Interviewer: The target is 7-carboxy-7-deazaguanine synthase (QueE) from Hyperthermus butylicus: MSRSARRKTSALNTVLRVVEVFASIQGEGPFTGTYSVFVRLAGCNLRCPFCDTRYAWSLEAGKPLGVEELVEEIARYEPSLVVITGGEPLLQRHPLNSLVEGLESLGLRVQLETNGILPAPARDEQLWRVYHVVSPKDVPVRVPGAKLHPSWVDYARATGRAWFKFLVANEQHVREVAEYVAKLGIPRSRVYIMPLTPEKLDMKELLELHSRIASLAVKWRLNFSPRLHLLVQLP

The starting design is an 84-residue minibinder: SPEDVIREIDETLAKVWELTAKALEAARRGNLEEAARYLREALELMRKAAELARRIGHEELEREIREWIELIERLIEIIREQRE

Structure prediction before any mutation:
């Protein structure tokens, strides 16, 4: 194998298709409020009707970027948290593990966002040690093709590093989520309900929806997630 | 009925992603030929789903499935390039 051919093969193992990298605040889930760098990976195995990042659905939406270069770019932001999101980041699982290794070697804390269709990390993966926010799409509004992989519940129990987040619009949705997580044995302490925000809400309507869903979270003894970045008008 | 066909498509899509998961695990373990075999099976199922969507005239679903066909084809190319 020529030196040029070896370089090509190595680059495929260390290259990610990246849509965007930017600094903002983590607006959702257990790390809400944290100064974060977001890394949006291309490609998704779902077409959720309520997705607000449809531009990341195609693998071709991402530019090829070397993992080492990406680690350096991320580090320059001096983030308190690196949020890996997408599309569905686990479609690029192999180079994603390399990215996580690089970020952890610099002491950077990492959180992955996933729809949970692909399996939870294995113990020998770098992804085993990062935090995960899993957003199943088979309840309350079923998205075609969605099916939470059962390994995520086992992973959450074994490590304490996974939480489950559900978009809800009303109490019927919350009831369906409560039944779903009870059936799967997901403890309430690991469950977040979050407002399903239509694209056309003004700020007053957005606040009213947050208030309603927060009240339902208290009623049903579930954690509440805001969409804080929308409330404060950040990306 | 169109609803029965959509349900069949939904089940087929879930199976496609299960096969994709097996392929990614096989590739992680260095079993690139096995990974390619899982992806080819996923591709065949996805083509069936596309035909089902076309038959009921569900244009948006058919378009989404064709995008996923391209995704799976790209994954197969990535696996092939790794084997060199």
């Amino acid at each position: 194998m020529s030196r040029s051919a070896r370089r090509k093969t190595s680059a495929l193992n260390t290259v990610l298709r990246v849509v965007e990298v930017f600094a903002s605040i983590q607006g959702e889930g257990p790390f809400t409020g944290t100064y974060s760098v977001f890394v949006r990976l291309a490609g998704c195995n779902l077409r959720c009707p309520f997705c607000d990042t449809r531009y990341a659905w195609s693998l071709e939406a991402g530019k090829p970027l070397g993992v080492e270069e990406l680690v350096e770019e991320i580090a320059r932001y001096e983030p308190s948290l690196v949020v890996i999101t997408g599309g569905e980041p686990l479609l690029q699982r192999h180079p994603l593990n390399s990215l996580v290794e690089g970020l952890e070697s610099l002491g950077l804390r990492v959180q992955l966002e996933t729809n949970g269709i692909l399996p939870a990390p294995a113990r020998d993966e770098q992804l085993w040690r990062v935090y995960h926010v899993v957003s199943p799409k088979d309840v309350p509004v079923r998205v075609p093709g969605a099916k939470l992989h059962p390994s995520w519940v086992d992973y959450a129990r074994a490590t304490g590093r996974a939480w489950f987040k559900f978009l809800v619009a009303n109490e019927q949705h919350v009831r369906e989520v409560a039944e779903y997580v009870a059936k799967l044995g997901i403890p309430r302490s690991r469950v977040y309900i979050m407002p399903l925000t239509p694209e056309k809400l003004d700020m007053k309507e957005l606040l009213e929806l947050h208030s309603r869903i927060a009240s339902l979270a208290v009623k049903w003894r579930l954690n509440f997630s805001p969409r804080l970045h929308l409330l404060v008008q950040l990306p | 009925s169109p609803e029965d066909v959509i349900r069949e498509i939904d089940e087929t899509l879930a199976k496609v992603w299960e096969l994709t998961a097996k392929a990614l695990e096989a590739a992680r373990r260095g079993n690139l030929e096995e990974a390619a075999r899982y992806l080819r099976e996923a591709l065949e199922l996805m083509r069936k789903a596309a035909e089902l969507a076309r038959r009921i005239g569900h244009e948006e679903l058919e378009r989404e499935i064709r995008e996923w066909i391209e995704l799976i084809e790209r994954l197969i190319e990535i696996i092939r390039e790794q084997r060199e």

Where do they meet?

Designer: The binder uses its first and third helices. On helix 1, D10 and R28 form salt bridges with target R142 and D124, while L13, W17, A21 and L24 lie against target loops. On helix 3, E64, E67 and W68 gather around target R47, and L71 rests on target L59 and L91. All structures and binding effects here are predictions, not measurements, and may be mistaken.

Interviewer: What does E64M/W68Y do to the binder?

Designer: It is computed to be slightly favorable and becomes the running best. Y68 keeps the tryptophan's contacts with target N45, L46 and R47, but hydrogen-bonds to the backbone of R47 instead of C44. M64 still meets target R47 and also reaches P144. Binder W17 loses a hydrogen bond to the target N45 backbone. Neither change can be credited alone.

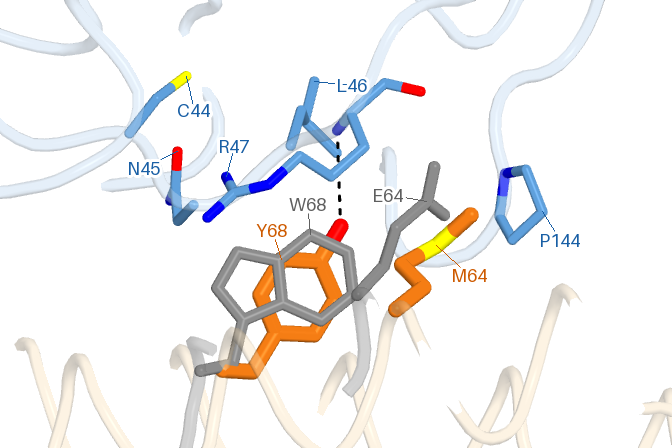
W68Y/E64M, with old side chains gray and new ones orange, beside target C44, N45, L46, R47 and P144 in blue. Throughout, dashed lines are the polar contacts of just the one model drawn; the text goes by what most predictions agree on, which may be fewer bonds.

Interviewer: And T20L/M64E on top of that?

Designer: This mutant is also computed to be slightly favorable, and is carried forward. On helix 1, T20 only grazed target L91, whereas leucine settles against L118. Position 64 returns to glutamate, keeping target R47 and giving up P144. The added nonpolar contact may help, and methionine at 64 appears dispensable.

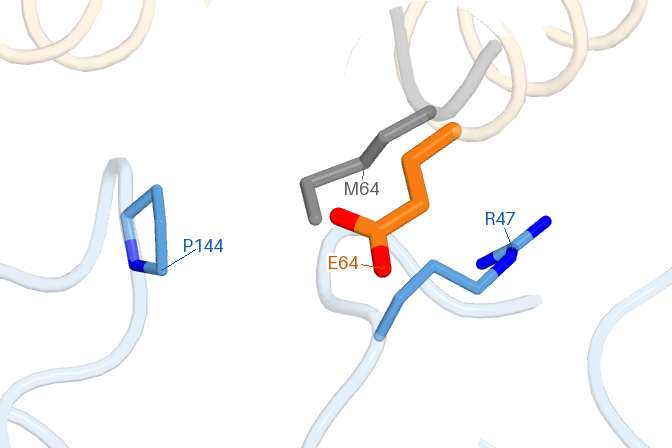
M64E with target R47 and P144.

Interviewer: What about L20T/L71M?

Designer: The pair is computed to be neutral, so the running best stands. Threonine gives up the contact with target L118. M71 keeps target L91 but trades L59 for C44 and N45, so gains and losses may cancel.

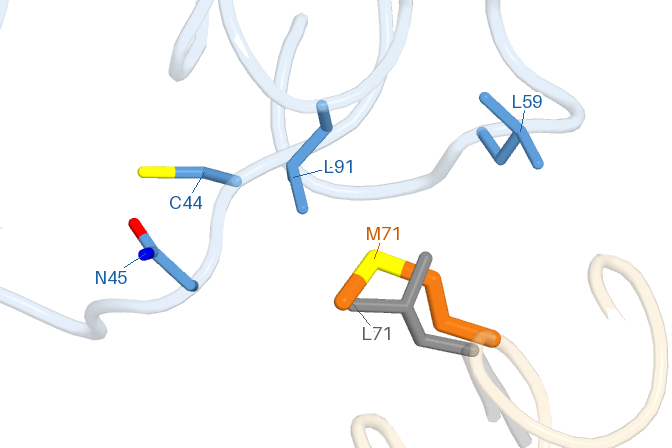
L71M among target C44, N45, L59 and L91.

Interviewer: And L20T/L71F?

Designer: That is computed to be strongly unfavorable and is dropped. It differs from the previous mutant only at 71, which implicates phenylalanine. The ring meets target L59 and L91 as leucine did, but binder Y68 moves its hydrogen bond from the target R47 backbone to that of N45, and binder L13 loses target P144. A rigid ring may disturb the fit where a flexible chain can adapt.

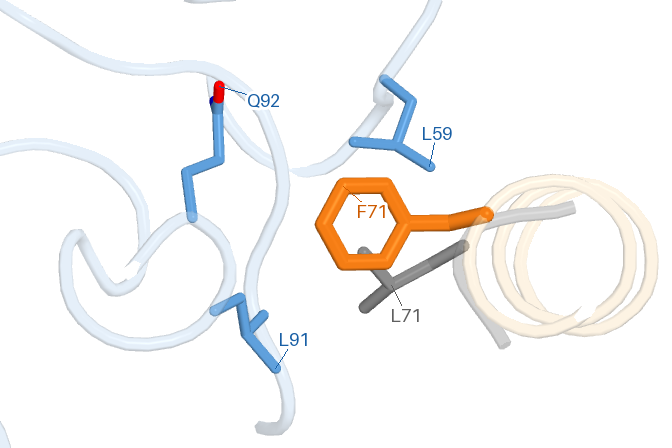
L71F with target L59, L91 and Q92, the old binder overlaid on the new pose.

Interviewer: How does D10L fare?

Designer: This single change is computed to be strongly unfavorable, so D10 stays. Aspartate pairs with target R142 and accepts a hydrogen bond from the G145 backbone. Leucine can do neither, which probably explains the loss, though its own placement is too uncertain to describe.

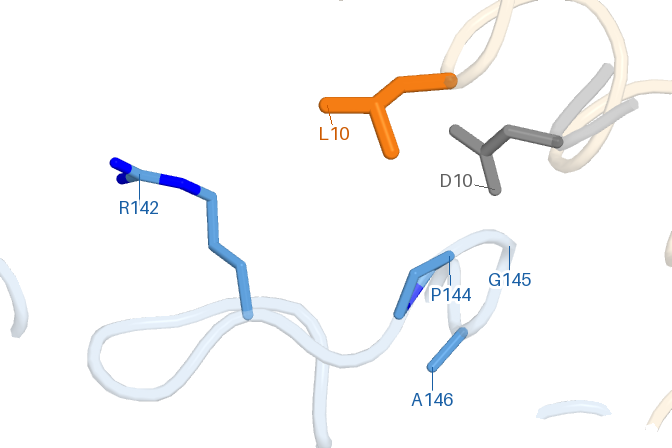
D10L near target R142, P144, G145 and A146.

Interviewer: What comes of L20T/A27L?

Designer: It is computed to be slightly favorable and takes over as the running best, now differing from the start by A27L/W68Y. Position 20 exchanges its contact with target L118 for a light touch on L91. A27 brushed target H94, while L27 finds no lasting partner. These contacts don't explain the gain.

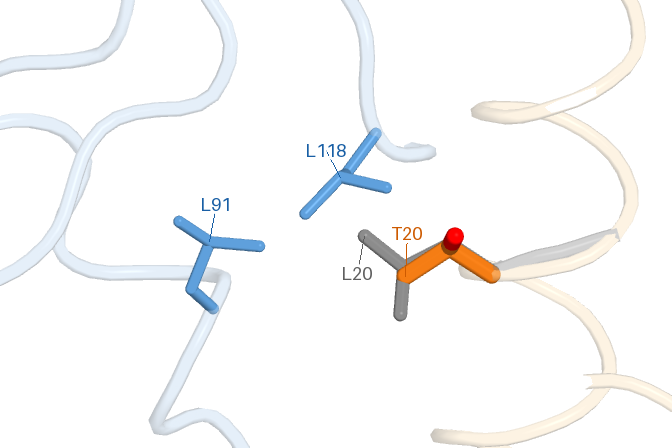
L20T with target L91 and L118.

Interviewer: What about L27A/Q82L?

Designer: The mutant is computed to be strongly unfavorable and is set aside. Neither residue at 27 holds a contact, and position 82, at the end of helix 3, lies against target L12 before and after. Losing a polar side chain there might matter, but the contacts show no clear cause.

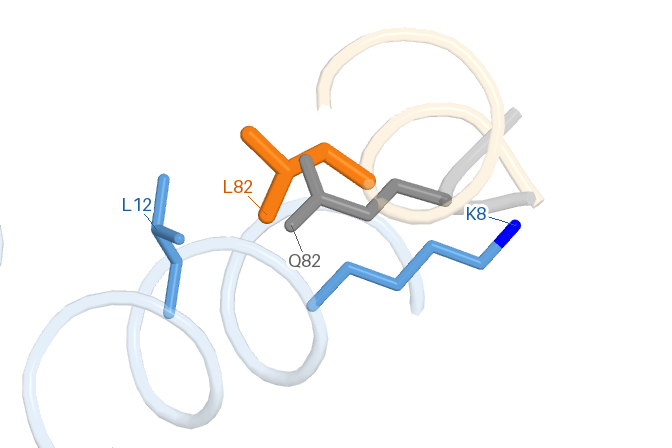
Q82L near target K8 and L12.

Interviewer: And L13F/L27A?

Designer: Those changes are computed to be neutral and are not kept. Phenylalanine covers target P144 and G145 just as leucine does, so the larger side chain finds no new partner. Position 27 stays out of steady contact, and binder Q82 loses target L12.

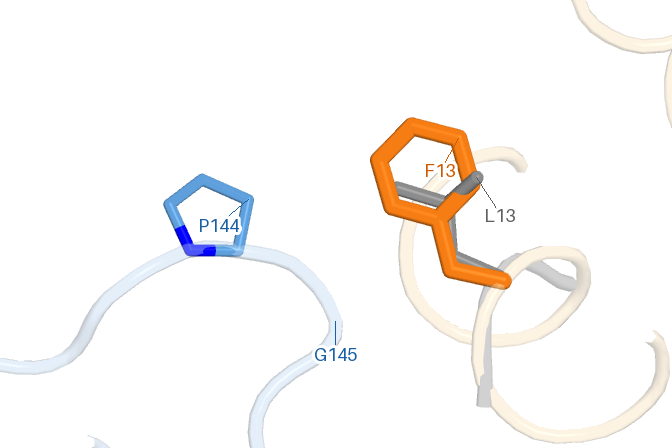
L13F against target P144 and G145.

Interviewer: How about L27A/E60Y?

Designer: It is computed to be unfavorable, leaving the running best in place. Binder E60, on helix 3, has no stable target contact, and tyrosine only skims target R47. Position 27 gains nothing either, so the contacts leave this loss unexplained.

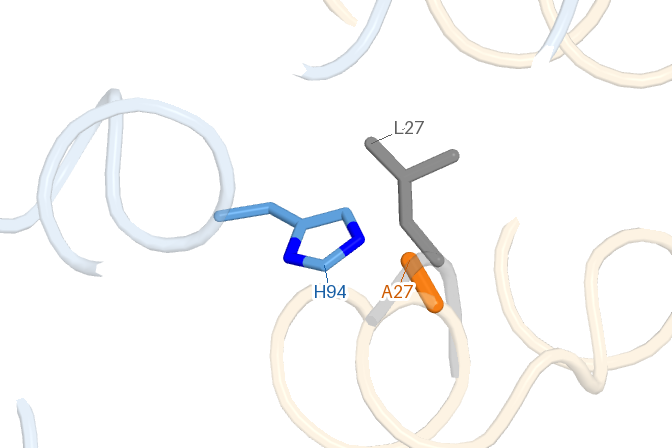
L27A near target H94.

Interviewer: What happens with L61Y/E64Q/E67Q?

Designer: Together they are computed to be unfavorable and are discarded. On helix 3, Y61 lies more fully against target P144 than leucine did, and Q64 reaches it too. Q67 keeps a hydrogen bond to target R47, but the salt bridge is gone. The binder also shifts, and its D10 loses both target R142 and G145. Removing two negative charges beside an arginine may cost more than the extra packing returns, though the tyrosine could also drive the shift.

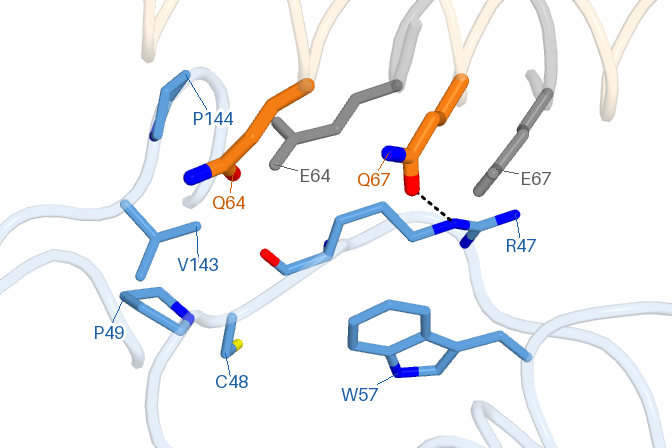
E64Q/E67Q with target R47, W57, P144 and their neighbors.

Interviewer: And T20V/L27E/A36E/L39Q/I78L?

Designer: This set is computed to be slightly favorable, and all five changes enter the running best. E27 rests against target H94, where leucine had no steady contact. V20 lightly touches target L118 as well as L91, and L78, on helix 3, grazes target R17 as well as L59. Positions 36 and 39 on helix 2 become more polar without engaging the target. The histidine contact is a plausible contributor, but no change is isolated.

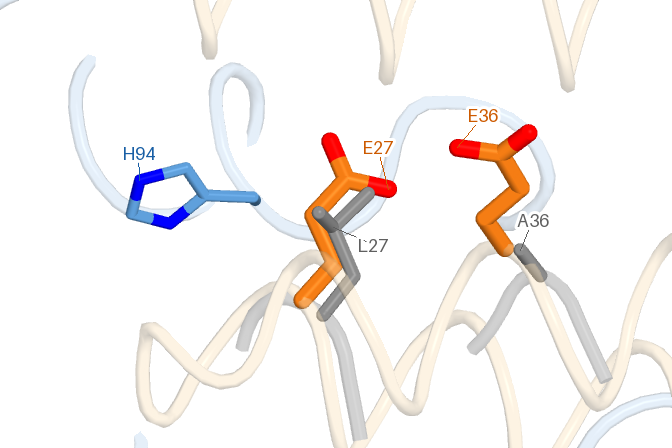
L27E/A36E with target H94.

Interviewer: What does D10T/W17T do?

Designer: It is computed to be strongly unfavorable and is not adopted. T10 merely brushes target P144 and G145, without aspartate's salt bridge or hydrogen bond. W17 spanned target N45 and I117, while the small threonine reaches only I117. The binder's tail gains contacts with target K8 and L12, apparently too little to compensate. The result agrees with D10L, but W17's share is unknown.

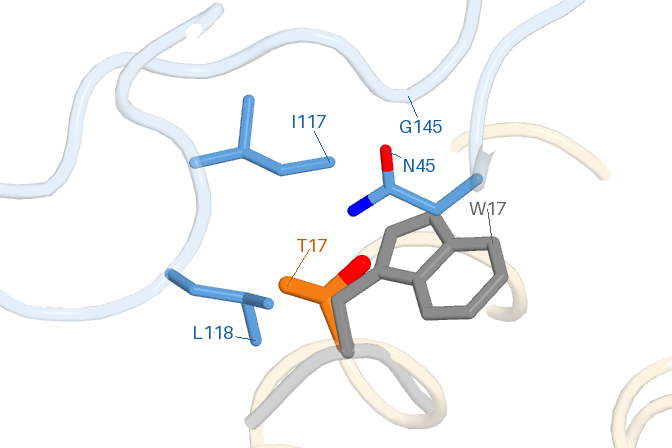
W17T among target N45, I117, L118 and G145.

Interviewer: How does L78I/Q82D compare?

Designer: It is computed to be neutral, so nothing is carried forward. I78 sits more firmly on target R17, and D82 gains a contact with target L12. Binder R74 leaves the like-charged target R17 and meets E60, but loses L59. This edge of the interface seems to allow several similar arrangements.

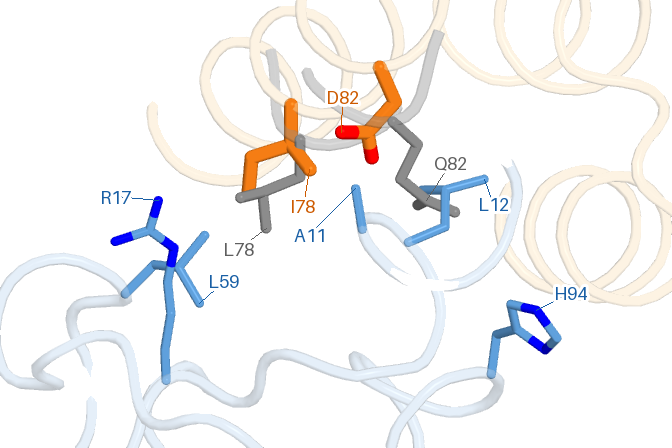
Q82D/L78I with target A11, L12, R17, L59 and H94.

Interviewer: And R7E/L78I?

Designer: Again the mutant is computed to be neutral, and the running best holds. Position 7 on helix 1 has no lasting target partner with either charge. Isoleucine at 78 grazes target R17 and L59 much as leucine does.

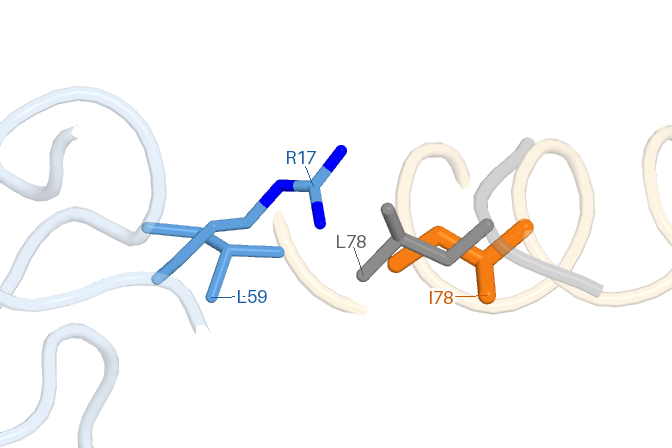
L78I beside target R17 and L59.

Interviewer: What about E77R/L78I?

Designer: That pair is computed to be neutral and is left out. On helix 3, R77 forms a salt bridge with target E60 where glutamate had no partner, and binder E18 gains one with target K147. Meanwhile I78 touches only target L59, lightly, and binder L61 loses target P144. Salt bridges exposed to water often add little, which may be the case here.

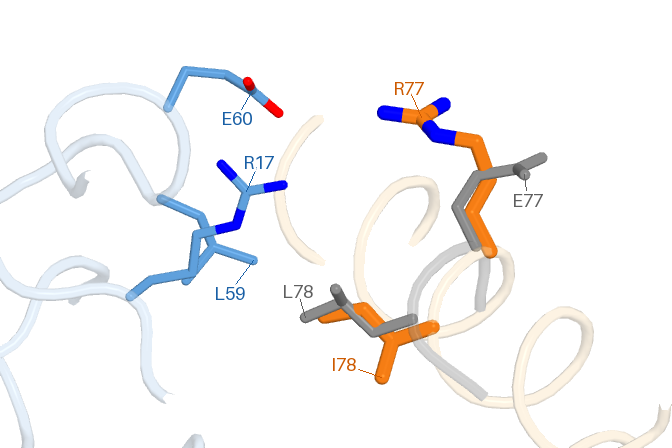
L78I/E77R with target R17, L59 and E60.

Interviewer: Which design comes out best overall?

Designer: The one carrying T20V/A27E/A36E/L39Q/W68Y/I78L. It is computed to be strongly favorable relative to the start, through a series of slight gains, and its interface is predicted with confidence: SPEDVIREIDETLAKVWELVAKALEAERRGNLEEAERYQREALELMRKAAELARRIGHEELEREIREYIELIERLIELIREQRE

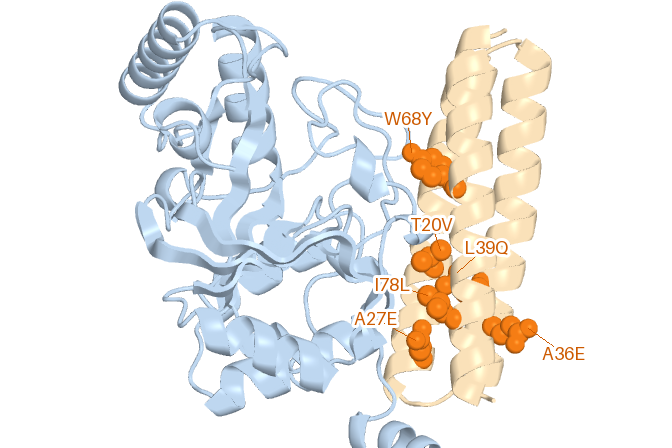
The final complex, with the target pale blue, the binder pale orange and side chains that differ from the start as orange spheres.

Interviewer: So what does this target want from a binder?

Designer: Most clearly, the predictions favor aspartate at binder position 10, meeting target R142 and the G145 backbone. Helix 1 then offers a nonpolar face: leucine or phenylalanine at 13 for target P144, W17 for target N45 and I117, A21 for target P119, and L24 for target L91 and L118. Beyond that, binder E27 meets target H94, and binder R28 pairs with target D124 and E125. Positions 21, 24 and 28 are never varied, so their roles rest on modelled contacts alone.

On helix 3, the favored design surrounds target R47 with acidic E64 and E67 and aromatic Y68, and places leucine at 71 against target L59 and L91, with methionine apparently tolerated. The predictions argue against replacing D10 or putting phenylalanine at 71. Less directly, since other changes accompany them, they also discourage shrinking W17, neutralizing the acids at 64 and 67, tyrosine at 60 or 61, and leucine at 82. Extra contacts from positions 77 and 82 bring no predicted gain in the mutants that make them.